# Nanobody binding to a Bacillota nucleotidyltransferase domain-containing protein

Target sequence: MVRSFAEAAAVIRTTVMDKYPQVSRAFIFGSFADGVQTADSDLDVLIETRVAMGLSFLSLIQDIERAAGLVVDVITTRQALELESKFGYEITKKARIVYERAED

Starting nanobody, numbered sequentially along the chain: EVQLVESGGGLVQPGGSLRLSCAASGGTGRTLVMGWFRQAPGKEREFVAAIFVRAGSTAYADSVKGRFTISADNSKNTAYLQMNSLKPEDTAVYYCAKVDRGMRTDWGQGTLVTVSS

The two are predicted to dock like this:
Amino acid sequence: MVRSFAEAAAVIRTTVMDKYPQVSRAFIFGSFADGVQTADSDLDVLIETRVAMGLSFLSLIQDIERAAGLVVDVITTRQALELESKFGYEITKKARIVYERAED
Amino acid sequence: EVQLVESGGGLVQPGGSLRLSCAASGGTGRTLVMGWFRQAPGKEREFVAAIFVRAGSTAYADSVKGRFTISADNSKNTAYLQMNSLKPEDTAVYYCAKVDRGMRTDWGQGTLVTVSS
Repeated sequence: MVRSFAEAAAVIRTTVMDKYPQVSRAFIFGSFADGVQTADSDLDVLIETRVAMGLSFLSLIQDIERAAGLVVDVITTRQALELESKFGYEITKKARIVYERAED
Repeated sequence: EVQLVESGGGLVQPGGSLRLSCAASGGTGRTLVMGWFRQAPGKEREFVAAIFVRAGSTAYADSVKGRFTISADNSKNTAYLQMNSLKPEDTAVYYCAKVDRGMRTDWGQGTLVTVSS
């Protein structure tokens, strides 16, 4: 079970790098990004995609959950912006980058 | 077919507390966020609080920070708003909102909260 930001970041990088080429950048937000996570905390992941994830979105969530050993929620940057507009969230400002795909 | 039913509103004196509940039923989309908005007479509807129902990340309007706490029980499809240190300015109809992963928003009918001596 992942318990730290560093462990969460490693799981996300490993999961995304080879299996999810659609993902250009990945970030952690929420309690893990703020350093206030507990044993009961879920992991919040923000992704930027080059193309639509389609069905790969559900498999990404499942793969990270299996590797991290805790409940994970994943949202896209587009979803984050809509939520910030509707609800006053500050997701993108507070998100901490954990993966960036190299340009070809 | 989505129904959101708010409860817990009423009349309370300044400084008092109320807890609002919003129970969601119906619909096929997975819920991403639940939240509360309010509308006072003659004013536009304004954001109050929101929560990611799985991950627990919250947001609050500046006017309610430190006084209101939002929570969710995902197993009951229910969100709660604990309102403490209530002021006359908090008088409004409080509406529950639910956003699914497709970003479709559903609204409740509203519950009246009156803060008065």

Every structure and binding outcome described here is a computational prediction, not a measurement.

## CDR2 and its neighbours

The first design changes binder Ser57 to Tyr, and binding is expected to increase relative to the starting nanobody. Ser57 hydrogen-bonds to target Asp44. Tyrosine gives up that bond but lies against target Phe29, Gly30 and Tyr89, keeping the backbone hydrogen bond to Tyr89. Covering this aromatic patch probably outweighs the lost polar contact, and the design becomes the current lead.

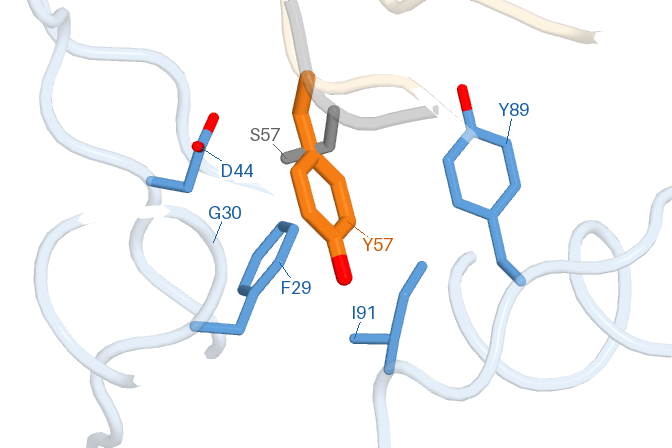
Ser57 to Tyr beside target Phe29, Gly30, Asp44 and Tyr89, with the old side chain gray, the new one orange and target residues blue. These views use one predicted model apiece and draw its polar contacts as dashes; a bond that most other predictions lack is treated as absent in the text.

Next, Phe52 to Leu and Tyr57 to Gly are examined together. Predicted binding is diminished. Leucine still reaches target Phe29 and Tyr89 but misses Ile75, Leu83 and Ile91, while glycine keeps only its backbone bond. Both edits remove packing, so either could be responsible.

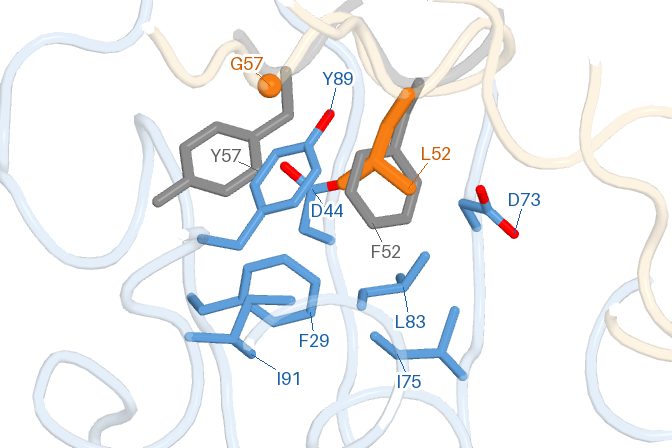
Phe52 to Leu and Tyr57 to Gly near target Phe29, Ile75, Leu83, Tyr89 and Ile91.

Val33 to Glu with Tyr57 to Arg is predicted to be a strongly affinity-reducing change. The nanobody has no reliable placement, so its new contacts are unknown. In the current lead, Val33 of CDR1 rests on target Leu83, Phe87 and Tyr89, where a buried charge would plausibly be costly, but the Tyr57 ring is lost too.

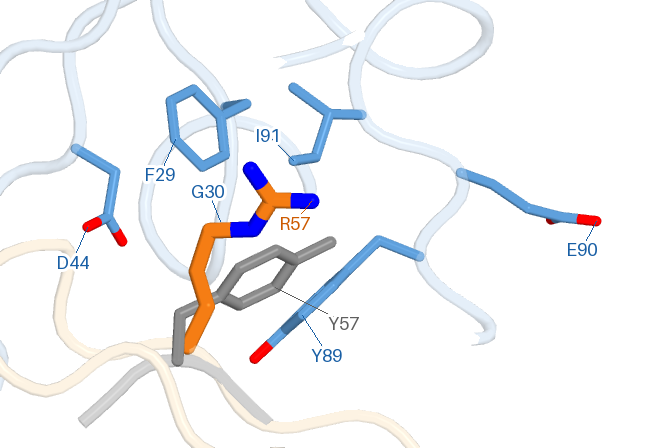
Tyr57 to Arg, laid onto the earlier pose, near target Phe29, Gly30 and Tyr89.

## CDR3 and the surface around target Leu83 and Phe87

The Met103 to Phe edit reduces computed affinity. The ring meets the same target residues, Gln79, Glu82 and Leu83, but the backbone bond to Lys86 disappears. Binder Arg101 also loses contact with target Phe57 and Gln79, and binder Leu32 with target Ile75. A rigid ring may fit this helix less easily than flexible methionine.

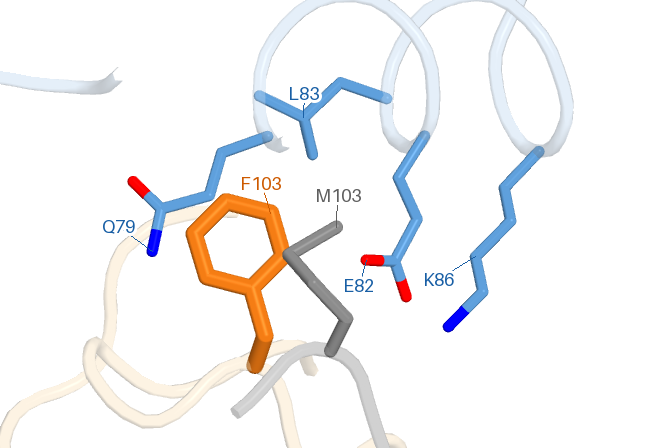
Met103 to Phe beside target Gln79, Glu82, Leu83 and Lys86.

With Ala50 to Ser and Tyr57 to Lys, binding is expected to fall sharply below that of the current lead. No dependable complex emerges. Ala50 normally sits against target Phe87 and Tyr89, so both edits bring polar groups to aromatic surfaces. Their separate costs are unknown.

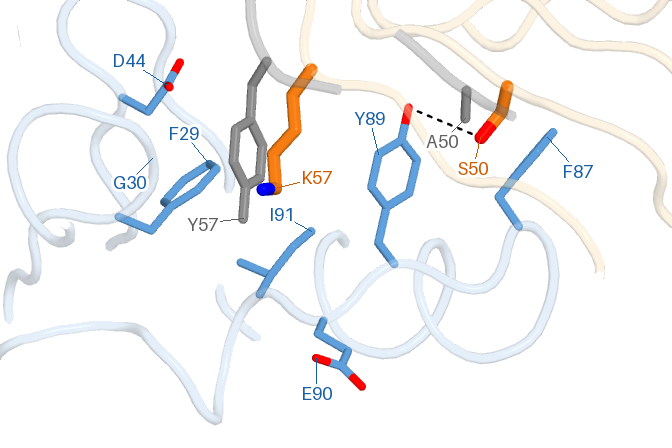
Ala50 to Ser and Tyr57 to Lys near target Phe29, Phe87 and Tyr89.

The next design pairs Val33 to Asn with Gly35 to Tyr. Modelled binding is greatly diminished, and the binding position is uncertain. Asparagine replaces a hydrophobic contact with a polar amide, while tyrosine adds bulk where glycine only grazes target Phe87. Either might disrupt the fit.

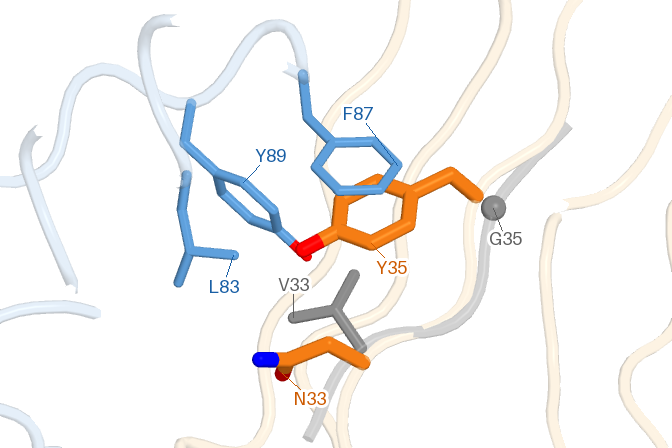
Val33 to Asn and Gly35 to Tyr, laid onto the earlier pose, near target Leu83, Phe87 and Tyr89.

Gly35 to Ile with Met103 to Phe is roughly affinity-neutral in the prediction. The nanobody docks differently, however: Phe103 now lies on target Leu58, Ile61 and Gln62, and Ile35 just brushes target Leu55. This says little about how either residue suits the original site, and the current lead stays.

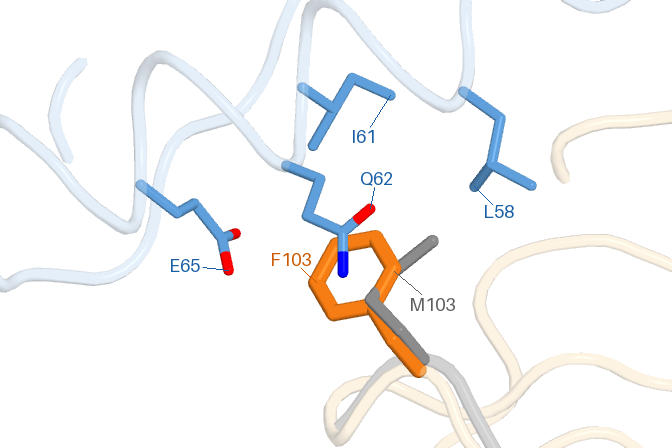
Met103 to Phe, with the old binder laid onto the new pose, near target Leu58, Ile61 and Gln62.

## The CDR2 tip and CDR3 around target Asp73

Together, Arg54 to Lys and Ala55 to Gly greatly enhance predicted affinity. Lysine preserves the salt bridge to target Glu65, the packing on Val71 and the bond to the Val72 backbone, and adds contact with Asp73. Alanine hardly touches the target, whereas Gly55 makes a backbone hydrogen bond to Asp73, perhaps because glycine lets the loop turn more freely. Binder Arg101 loses its salt bridge to that aspartate. Both edits carry forward in the current lead.

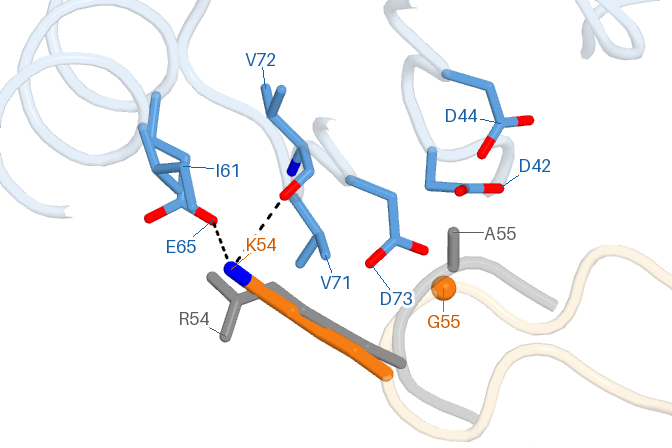
Arg54 to Lys and Ala55 to Gly near target Glu65, Val71, Val72 and Asp73.

When Met103 to Ser is considered, binding is expected to drop steeply. Serine hydrogen-bonds to target Glu82 and keeps the backbone bond to Lys86, but abandons the packing along Gln79, Glu82 and Leu83. Target Asp73 also switches from binder Gly55 back to Arg101. Taken with the phenylalanine result, this suggests the site prefers a long, flexible, nonpolar side chain.

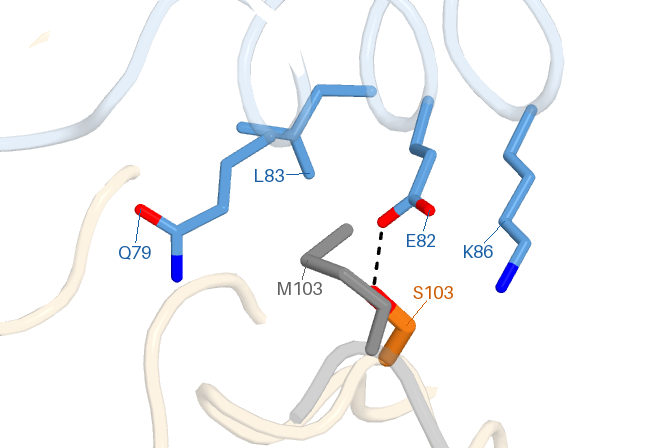
Met103 to Ser beside target Gln79, Glu82, Leu83 and Lys86.

Here Phe52 to Pro and Met103 to Leu are examined. Computed binding is severely diminished, with no trustworthy docking. Proline removes a ring that spans target Phe29, Asp73, Ile75, Leu83, Tyr89 and Ile91, and it constrains the CDR2 backbone. That is a plausible cause, although the effect of leucine is not isolated.

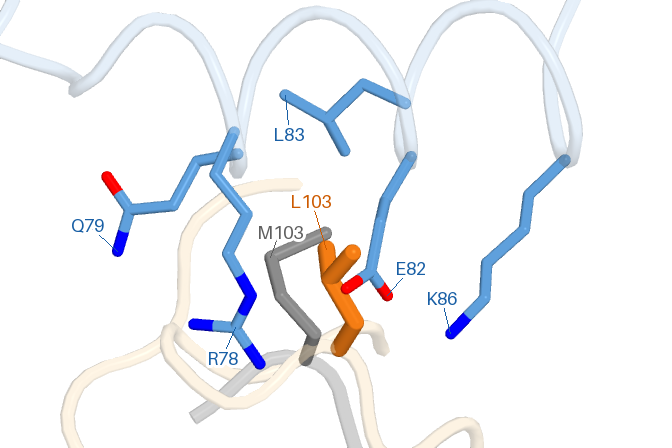
Met103 to Leu, laid onto the earlier pose, near target Gln79, Glu82 and Leu83.

Gly55 to Ala with Tyr57 to Gly is predicted to reduce affinity heavily. The model cannot place this variant with confidence. The pair removes both the glycine that bonds to target Asp73 and the ring covering target Phe29, Gly30 and Tyr89, which may leave CDR2 poorly anchored.

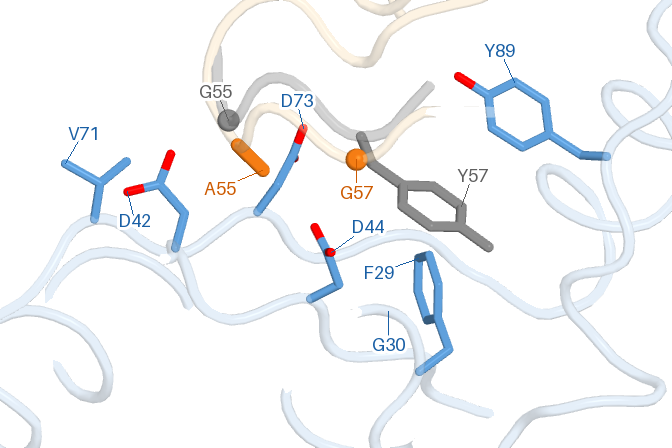
Gly55 to Ala and Tyr57 to Gly near target Phe29, Gly30, Asp73 and Tyr89.

The Arg101 to Tyr edit enhances modelled affinity. Tyrosine keeps the packing on target Phe57 and the backbone bond to Gln79, while dropping the bond to the Val74 backbone. No new contact explains the gain. Arginine has no salt bridge in the preceding lead, so a neutral ring may simply suit the neighbouring phenylalanine better. Tyr101 joins the current lead.

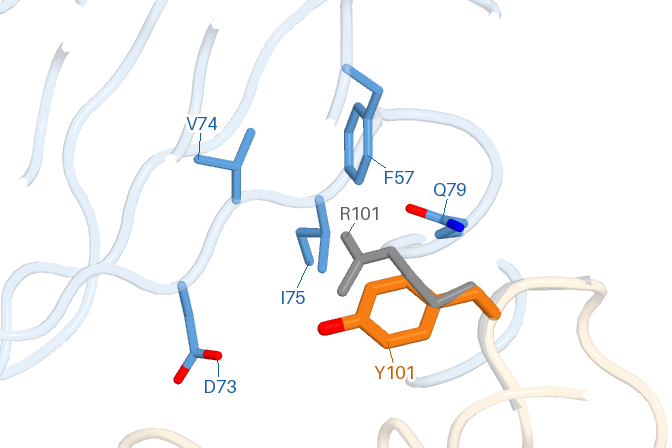
Arg101 to Tyr near target Phe57, Asp73, Val74 and Gln79.

## CDR3 along the target helices and the adjoining CDR2 contacts

With Tyr57 to Trp and Val99 to Thr, binding is expected to decrease greatly. Tryptophan gains target Ile91 and loses Asp44, while binder Phe52 loses its own contact with Ile91. Threonine still touches target Phe87 but brings a hydroxyl to a hydrophobic spot. These modest shifts do not clearly explain so large a drop.

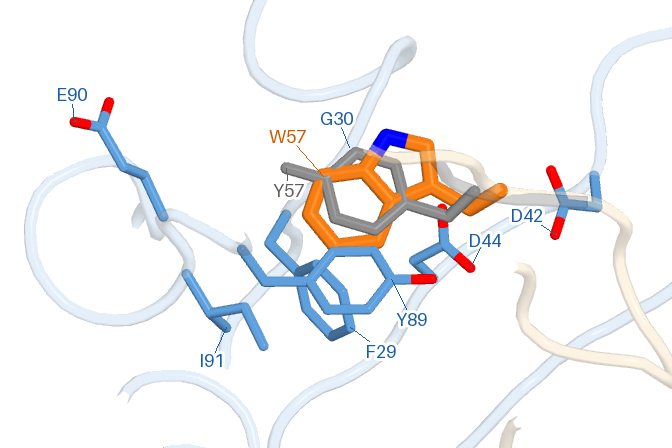
Tyr57 to Trp near target Phe29, Gly30, Asp44, Tyr89 and Ile91.

The following design combines Tyr101 to Arg and Met103 to Phe. Predicted binding is much diminished. Arginine forms a salt bridge with target Asp73 but lacks tyrosine's contacts with target Phe57 and Gln79. Phe103 again loses the backbone bond to target Lys86, and binder Val33 leaves target Tyr89. The result agrees with the earlier single edits at both positions.

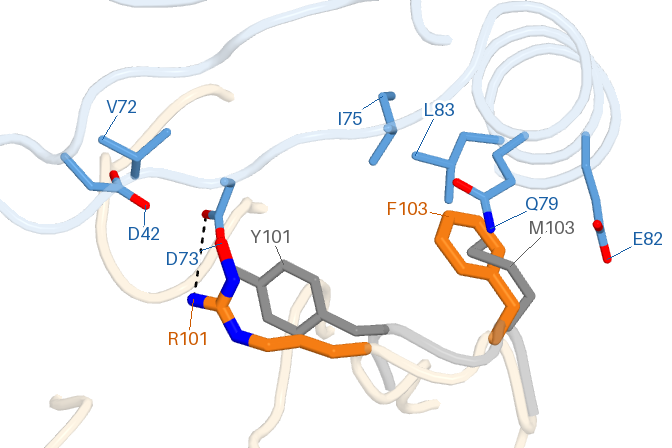
Tyr101 to Arg and Met103 to Phe, with the old binder laid onto the new pose, near target Asp73, Gln79, Glu82 and Leu83.

Val99 to Met is an affinity-enhancing change in the model. Valine reaches only target Phe87, whereas methionine extends to Glu82 and Leu83 as well. Binder Ala97 and Thr105 also settle onto Phe87. The fuller packing appears to outweigh Met103 losing target Leu83 and Lys86, and Phe52 losing target Ile91. This design becomes the current lead.

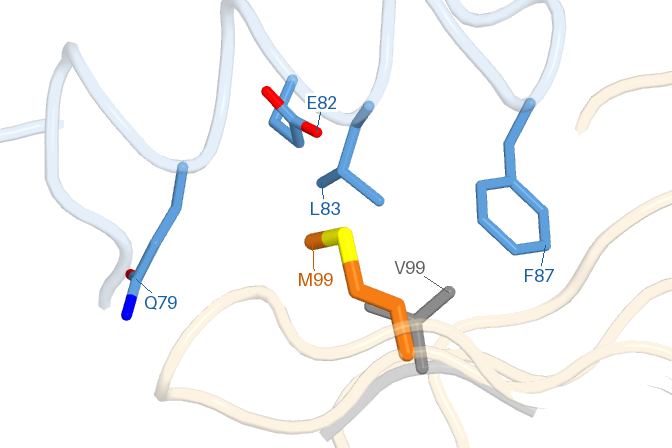
Val99 to Met beside target Glu82, Leu83 and Phe87.

The Lys54 to Arg edit is about neutral for predicted affinity and is not kept. Both side chains pair with target Glu65 and bond to the Val72 backbone, and arginine trades contact with Val71 for Asp73. This hints that Gly55 supplied the earlier paired gain, though the surrounding sequence has since changed.

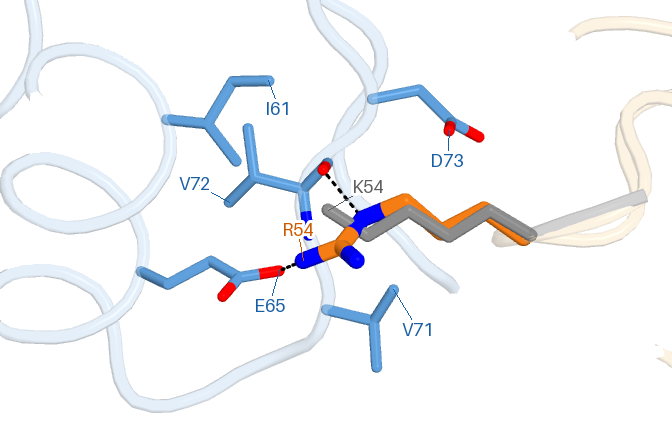
Lys54 to Arg near target Glu65, Val71, Val72 and Asp73.

With Gly56 to Ala and Thr105 to Ser, binding is expected to decrease relative to the current lead. Position 56 barely meets the target either way. Serine keeps the hydrogen bond to target Lys86 but no longer packs on Phe87. New contacts from binder Leu32 to target Leu83 and binder Lys54 to target Asp73 apparently cannot offset the missing methyl group, a stiffer CDR2 turn, or both.

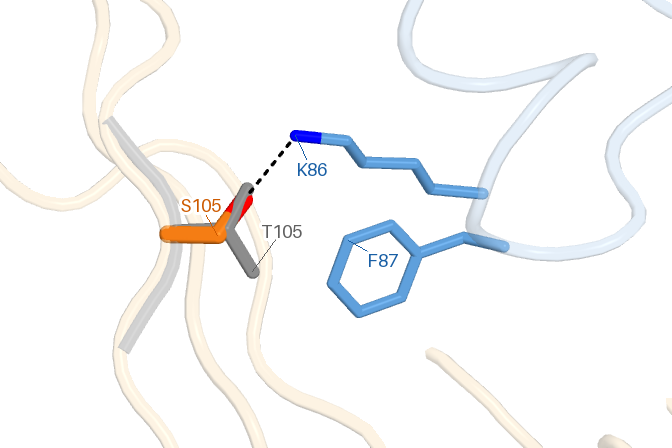
Thr105 to Ser beside target Lys86 and Phe87.

## The whole interface

The best design carries Arg54 to Lys, Ala55 to Gly, Ser57 to Tyr, Val99 to Met and Arg101 to Tyr. It is predicted to bind far better than the starting nanobody, with a confidently modelled interface.

Final sequence: EVQLVESGGGLVQPGGSLRLSCAASGGTGRTLVMGWFRQAPGKEREFVAAIFVKGGYTAYADSVKGRFTISADNSKNTAYLQMNSLKPEDTAVYYCAKMDYGMRTDWGQGTLVTVSS

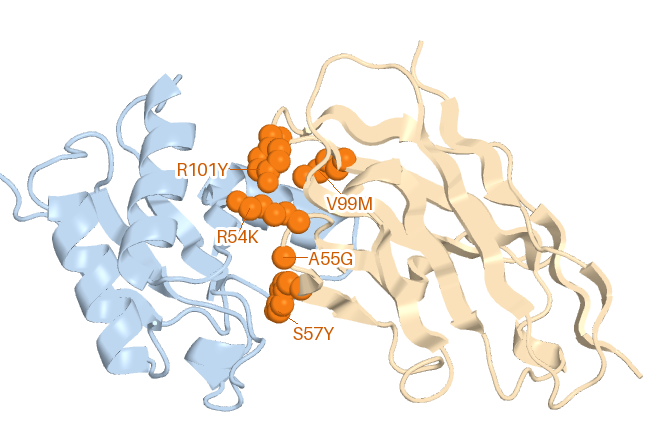
The final complex, with the target pale blue, the binder pale orange and side chains that differ from the start as orange spheres.

The predictions favor close hydrophobic coverage of target Leu83, Phe87 and Tyr89. Binder Val33, Ala50 and Met99 provide it together with framework Phe37 and Phe47. Aromatic Phe52 and Tyr57 extend it to target Phe29, and the CDR2 backbone hydrogen-bonds to Tyr89.

At the CDR2 tip, the models favor lysine or arginine at 54 to meet target Glu65, and glycine at 55 beside target Asp73. In CDR3 they favor tyrosine at 101 against target Phe57, flexible methionines at 99 and 103 along the helix, and threonine at 105 beside target Lys86 and Phe87.

The clearest edits to avoid are serine or phenylalanine at 103. Designs with polar residues at 33, 50 or 99, a smaller residue at 52, or any tested replacement for Tyr57 also fare poorly in the predictions, although that evidence comes only from paired edits.